The starting design is a 91-residue minibinder that lays its second strand alongside a strand of its target, enoyl-CoA hydratase, with a helix, another strand and several loops making contacts on either side.

Target sequence: MDMPMELQQAVRAANADDDVRVILLYGKGKAFCSGYDLKQFAEGERGSAPGSQTMPWCPYKDYSQVMHPCTEAFMSLWRSLKPVVCKVHGYAVAGGSDIALCSDIIYMADDALIGYPPSRLWGCPTTAMWVYRVGAEKAKRLLLTGDLIDGQEAARIGLVCKSVPAAELDSETDRLVNRIASVPTNQLFFQKQVINQAVEQMGLASTQRLATIFDGMTRHSPEGVVFQERCREVGFKEVVLERDEGDWGAQGPSSKL

Starting binder sequence: MTVTVKADAGDIRAIVSAVFSLVGIDEDDDDVEGDIVVLPFYAKDKNGKLRTRLPTIILLDEDGKNSKRVTVTPGDDDKTVTLDIEDFNDN

The two are predicted to dock like this:
Amino acid sequence: MDMPMELQQAVRAANADDDVRVILLYGKGKAFCSGYDLKQFAEGERGSAPGSQTMPWCPYKDYSQVMHPCTEAFMSLWRSLKPVVCKVHGYAVAGGSDIALCSDIIYMADDALIGYPPSRLWGCPTTAMWVYRVGAEKAKRLLLTGDLIDGQEAARIGLVCKSVPAAELDSETDRLVNRIASVPTNQLFFQKQVINQAVEQMGLASTQRLATIFDGMTRHSPEGVVFQERCREVGFKEVVLERDEGDWGAQGPSSKL
Amino acid sequence: MTVTVKADAGDIRAIVSAVFSLVGIDEDDDDVEGDIVVLPFYAKDKNGKLRTRLPTIILLDEDGKNSKRVTVTPGDDDKTVTLDIEDFNDN
Repeated sequence: MDMPMELQQAVRAANADDDVRVILLYGKGKAFCSGYDLKQFAEGERGSAPGSQTMPWCPYKDYSQVMHPCTEAFMSLWRSLKPVVCKVHGYAVAGGSDIALCSDIIYMADDALIGYPPSRLWGCPTTAMWVYRVGAEKAKRLLLTGDLIDGQEAARIGLVCKSVPAAELDSETDRLVNRIASVPTNQLFFQKQVINQAVEQMGLASTQRLATIFDGMTRHSPEGVVFQERCREVGFKEVVLERDEGDWGAQGPSSKL
Repeated sequence: MTVTVKADAGDIRAIVSAVFSLVGIDEDDDDVEGDIVVLPFYAKDKNGKLRTRLPTIILLDEDGKNSKRVTVTPGDDDKTVTLDIEDFNDN
């Protein structure tokens, strides 16, 4: 929970600083982001962290104490009064794709990967940004399979603004950020607000509420409960491999598919 | 912690690289993933100097326990900067 709240606090700090014109968001190390700690979610004791499976499941607590706050924290990027540029190297998956897709402009390395593999079994992209970026058919193509796509494909379909060779990602994003930073804050604010208003009028808020609720439902379906039980038995990383390679029915990969 | 390093105050990449070294992050380490750098950015003047205060660099840790805030102060000769590294939420 702490990382999404700290992201929101960082955005607030940048917005309050009269000298800041634009926020640059990127990951350190070999990848952009895989999201908050799903391993602790899946492997932890029941009730040991917010959003852990407490049975019987309480949709109100799941939504009010965990998922809605996280969605709102990611949406601080969208709601930022100053532009947010995101560069993606390595991968932006699961909650990491939610974070990236809440930014205003994304540049990707050609070989970087983006997607939401939890849609295969245990999760739903709660910010619901996919459909607004690529349209309904392409959003279905990606979310009904959980497939990853690289930066070249993401740019081609309009999920992100541009794809460049990995060696050029830093210089290309620096050029963009410097270009934006040369524009007065008032003009940046005016333009972003008008553009965001158009997307809000397409039902973004209500779609996000549904997606945020349904994320909890995916984790508490029969197969979602089995997924978490398997994570406690053999570890989250191992079960994710099973999810991505297996034919999951209602009961899990090997005994139930 | 406070450390003075050789870097031009306008060279954001050099400053970020120095911060990574000081906090012990190896960008080539396969175990490092999921951290996010939030980098507020400032306009440069016609001489390439930042028009305002130097950037505040915020390093977010995946679980939020080791997040850092870095305040950058230029040295008198434009060849050094002082980095003030503190816990992000240590108020």

All structures here are predicted, and every outcome is computed from them rather than measured.

Backbone hydrogen bonds join the binder's Asp35, Val37, Leu39 and Phe41 to the target strand running from Arg21 to Lys28. On one side, binder Ile58, Leu60 and Phe88 rest on the target helix bearing Glu6, Leu7 and Ala10. On the other, the binder's first helix reaches target Asp170 and Asp174.

Round 1 changes the binder's arginine 13 to tyrosine, glutamate 27 to arginine and arginine 53 to lysine. Arg13 contacts target Asp170 and forms a salt bridge with Asp174, Glu27 grazes target Gly29 and Lys30, and Arg53 pairs with target Asp17. The variant ranks about the same, so the starting design remains the current lead. Tyr13 lies against target Tyr26 and hydrogen-bonds to Lys87 and Asp174, and Arg27 bonds to target His89 and the Lys28 backbone, but Lys53 loses the salt bridge. Gains and losses may cancel.

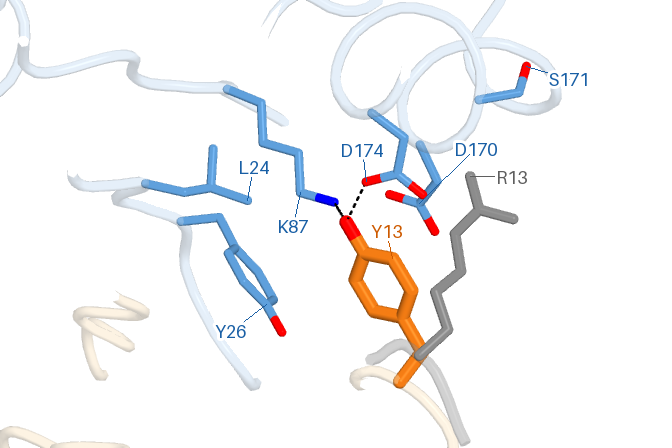
Arginine 13 to tyrosine, with the old side chain gray, the new one orange and target residues, including Tyr26, Lys87 and Asp174, blue. Throughout, dashed lines are the polar contacts of just the one model drawn; the text follows the consensus of the predictions, so the two can differ.

Round 2 combines valine 32 to leucine, phenylalanine 41 to aspartate and isoleucine 58 to methionine. Val32 skims target residues 28 to 30, Phe41 sits against target Val22, Val177, Asn178 and Ala181, and Ile58 touches target Ala10. This design ranks worse and is set aside. It cannot be placed reliably on the target. Putting a carboxylate into a largely nonpolar patch is a plausible cause, though the three substitutions cannot be separated.

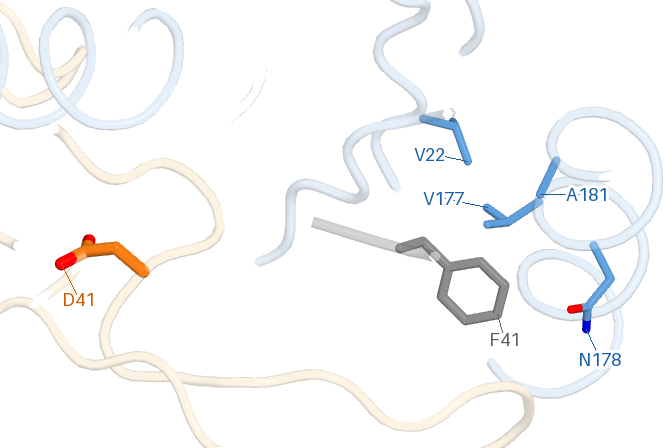
Phenylalanine 41 to aspartate, with the variant overlaid on the earlier pose beside target Val22, Val177, Asn178 and Ala181.

Round 3 changes aspartate 35 to threonine, at a strand position whose backbone pairs with target Lys28. The ranking is essentially unchanged, and the current lead stays. The variant's placement is uncertain, so contacts offer no explanation.

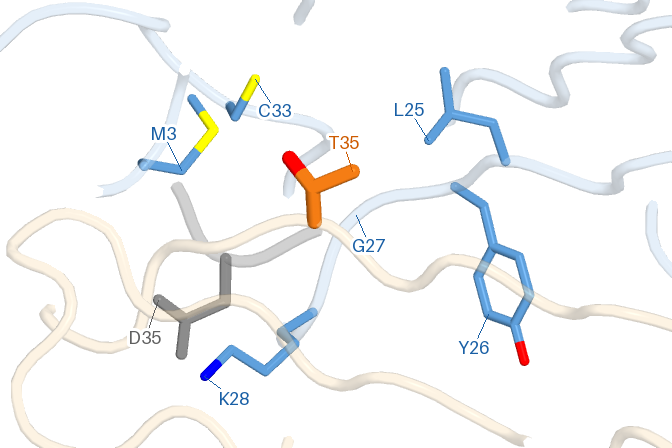
Aspartate 35 to threonine, near target Tyr26, Lys28 and Cys33.

Round 4 changes proline 55 to lysine in the third strand, where the proline has no consistent contact with the target. The design is predicted to bind far better and becomes the current lead. Lys55 forms salt bridges with both Asp17 and Asp19 in a target loop. The binder also shifts, and its Gly34 takes over from Asp35 in pairing with target Lys28. Charge complementarity probably contributes, and removing a proline may also ease the strand's geometry.

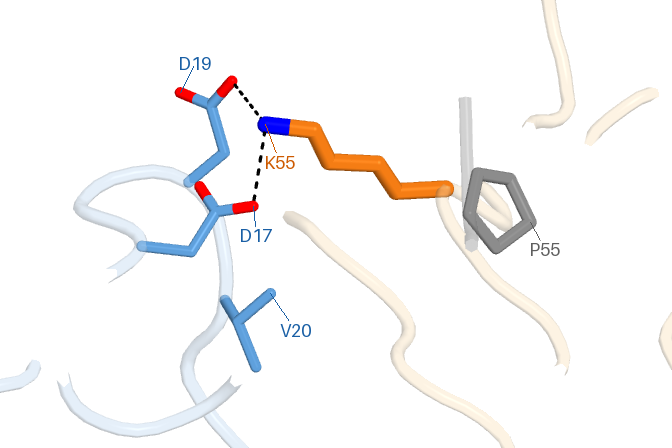
Proline 55 to lysine, with target Asp17, Asp19 and Val20.

In round 5 the substitution is glutamate 62 to isoleucine, in a binder loop that touches target Cys33. It ranks far worse and is dropped. Ile62 meets target Gly35, Tyr36 and Asp37, and a neighboring binder loop gains contacts, but binder Arg13 loses a salt bridge to target Asp170 and binder Asp35 a hydrogen bond to target Cys33. The nonpolar side chain may draw the binder into a less favorable seating.

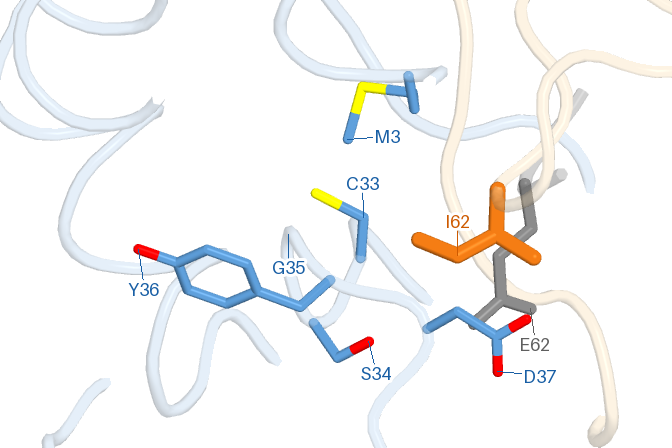
Glutamate 62 to isoleucine, beside target Cys33, Gly35, Tyr36 and Asp37.

Round 6 changes arginine 13 to glutamine. In the current lead, this arginine is salt-bridged to target Asp170. The variant ranks better and is carried forward. Gln13 still rests against Asp170, and binder Ile25 now touches target Lys28 while binder Leu59 moves off it. The contacts do not clearly explain the gain, but the salt bridge appears dispensable.

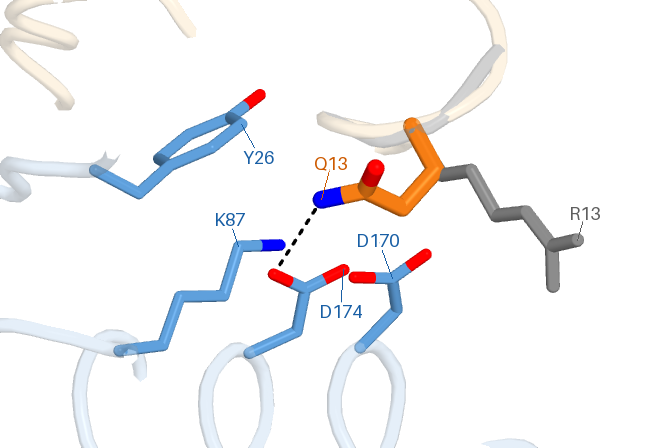
Arginine 13 to glutamine, with target Tyr26, Lys87, Asp170 and Asp174.

Round 7 brings together phenylalanine 41 to tyrosine, isoleucine 58 to asparagine and leucine 59 to tyrosine. Phe41 by now only brushes target Asp19 and Val20, Ile58 lies on target Ala10, and Leu59 scarcely reaches target Lys28. Predicted binding is worse, and none is kept. Tyr41 meets Asp19, Asn58 stays on Ala10, and Tyr59 finds no lasting partner. Binder Ile12 loses contact with target Asp174, and binder Asp30 its salt bridge to target Lys30. A polar amide against alanine's methyl group may be unfavorable, but that change is not tested alone.

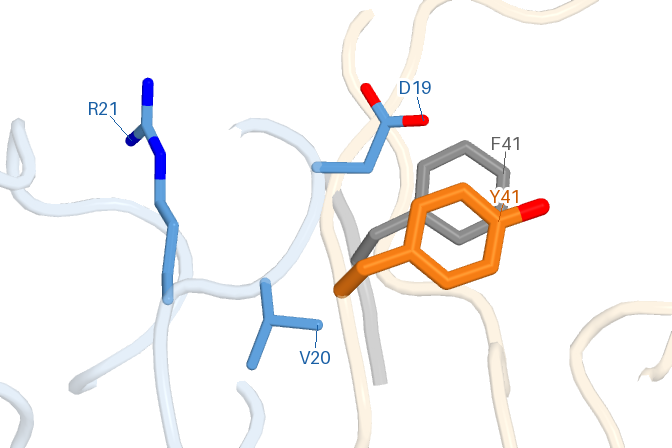
Phenylalanine 41 to tyrosine, near target Asp19, Val20 and Arg21.

Round 8 changes isoleucine 12 to leucine, glutamate 33 to leucine and leucine 60 to methionine. Ile12 contacts target Asp174, Glu33 grazes target Lys28, and Leu60 sits on target Glu6 and Leu7. The combination ranks far worse, leaving the current lead in place. Leu12 and Met60 keep the same partners, and Leu33 just reaches target Ser34. Such similar contacts do not account for the large drop.

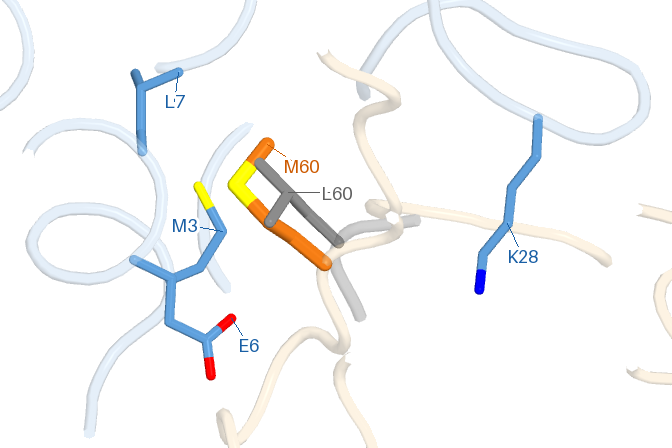
Leucine 60 to methionine, with target Met3, Glu6, Leu7 and Lys28.

Round 9 tests threonine 52 to serine, where the threonine lies against target Asn178 and Ala181. The design is predicted to bind far worse, so threonine stays. Ser52 hydrogen-bonds to Asn178, while binder Ala43 picks up the contact with Ala181. Serine lacks threonine's methyl group and favors strands less, and the new bond apparently does not compensate.

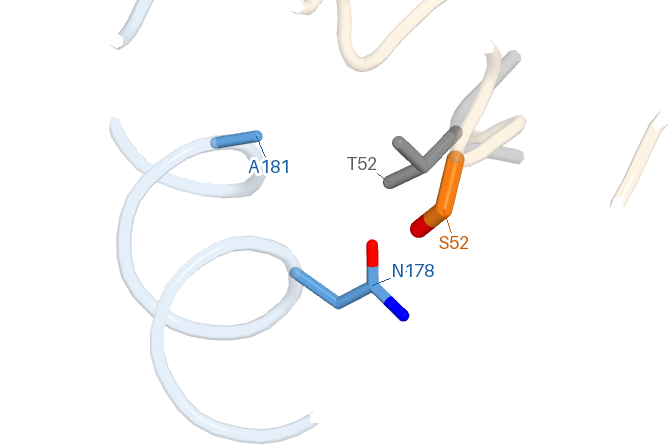
Threonine 52 to serine, beside target Asn178 and Ala181.

Round 10 changes leucine 60 to valine, revisiting the contact with target Glu6 and Leu7. It ranks far worse and is discarded. Val60 touches target Met3 and Glu6 but no longer Leu7. The shorter side chain probably fills this surface less well, although round 8 cautions that reaching Leu7 is no guarantee of a good ranking.

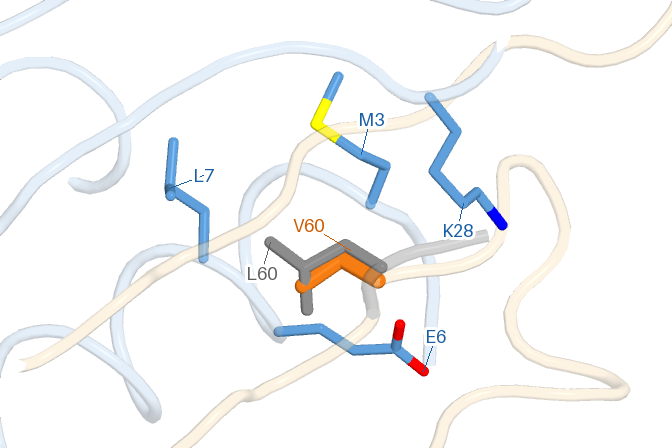
Leucine 60 to valine, near target Met3, Glu6 and Leu7.

Round 11 changes lysine 55 to phenylalanine. The lysine bridges target Asp17 and Asp19 and leans on Val20. Predicted binding becomes far worse, and the lysine is retained. Phe55 makes no stable contact, and binder Ile12, Val32 and Thr52 lose contacts too. Since phenylalanine also replaces the original proline, the gain in round 4 likely owes much to the positive charge.

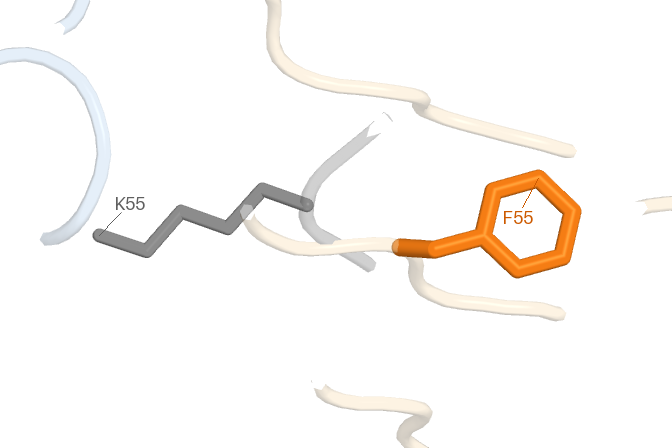
Lysine 55 to phenylalanine, with the earlier binder overlaid on the new pose and no target residue near enough to draw.

Round 12 changes phenylalanine 20 to glutamate in the binder's first helix, where the ring lies against target Lys28. The variant ranks far worse and is not kept. Glu20 hardly reaches the lysine and forms no salt bridge, while binder Val32 loses its packing against Lys28 and binder Ile12 leaves target Asp174. From this position, covering the lysine's hydrocarbon stem seems more useful than offering an opposite charge.

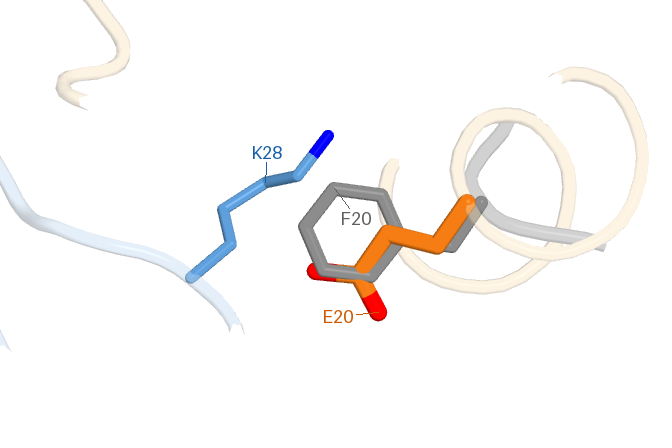
Phenylalanine 20 to glutamate, beside target Lys28.

Round 13 changes phenylalanine 41 to glutamate, replacing a ring that only skims target Asp19 and Val20. This design ranks better and becomes the current lead. Glu41 sits against Asp19 despite their like charges, so the local contact does not explain the gain. Binder Asp35 and Leu59 regain contact with target Cys33 and Lys28, respectively, which may help. Unlike the aspartate of round 2, this acid arrives after position 41 has left the nonpolar patch.

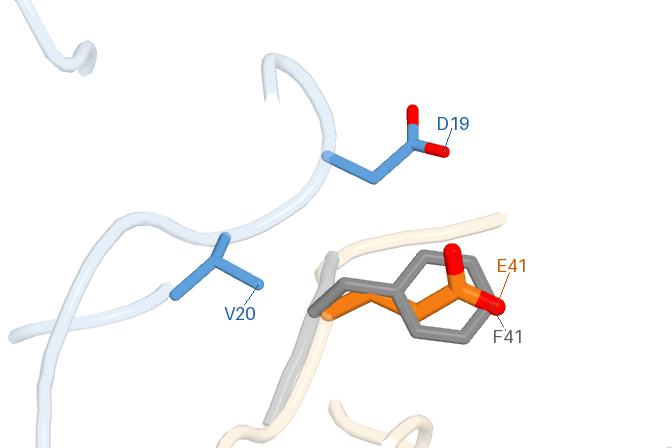
Phenylalanine 41 to glutamate, with target Asp19 and Val20.

Round 14 combines glycine 34 to tyrosine, proline 40 to valine and asparagine 89 to aspartate. Gly34 pairs with the backbone of target Lys28, Pro40 rests on target Val22, and Asn89 hydrogen-bonds to target Glu6. The design is predicted to bind better, and all three are kept. Tyr34 preserves the backbone bond, while Asp89 has no steady partner. Val40 bonds to the backbone of target Arg21 and Val22 and nestles against Val22 and Val177. Valine supplies the amide hydrogen that proline lacks, plausibly extending the strand pairing, though no single substitution can take the credit.

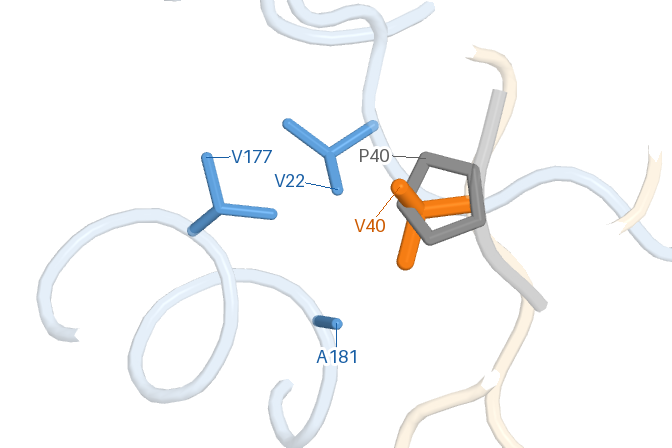
Proline 40 to valine, near target Val22, Val177 and Ala181.

This design is the best overall. It carries Gln13, Tyr34, Val40, Glu41, Lys55 and Asp89, has a confidently predicted interface and ranks far better than the start.

Final binder sequence: MTVTVKADAGDIQAIVSAVFSLVGIDEDDDDVEYDIVVLVEYAKDKNGKLRTRLKTIILLDEDGKNSKRVTVTPGDDDKTVTLDIEDFDDN

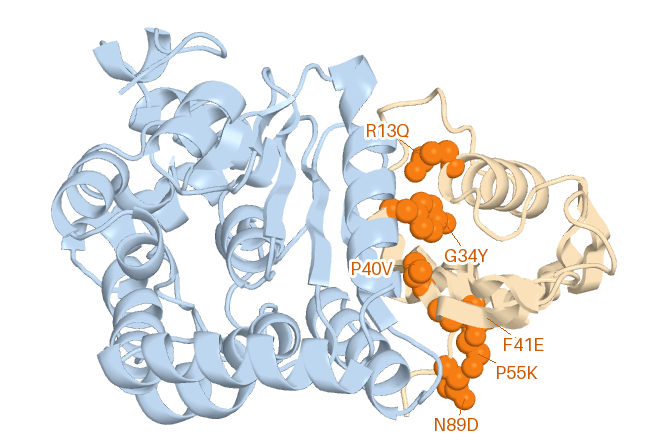
The whole final complex, with the target pale blue, the binder pale orange and side chains that differ from the start as orange spheres.

Against this target, the predictions favor an unbroken edge strand, with binder positions 34, 36, 38 and 40 pairing along the target backbone from Lys28 to Arg21. They favor a positive side chain at binder position 55, facing target Asp17 and Asp19. Close packing supports these anchors: the binder's aromatic Phe20 on target Lys28, its branched Thr52 on target Asn178, and its Leu60 on target Glu6 and Leu7. In this pose, glutamine is preferred to arginine at binder position 13, and glutamate to phenylalanine at 41. The predictions disfavor removing the binder's charge at 55, trimming the side chains at 52 or 60, placing glutamate at 20, or exchanging the glutamate at 62 for isoleucine.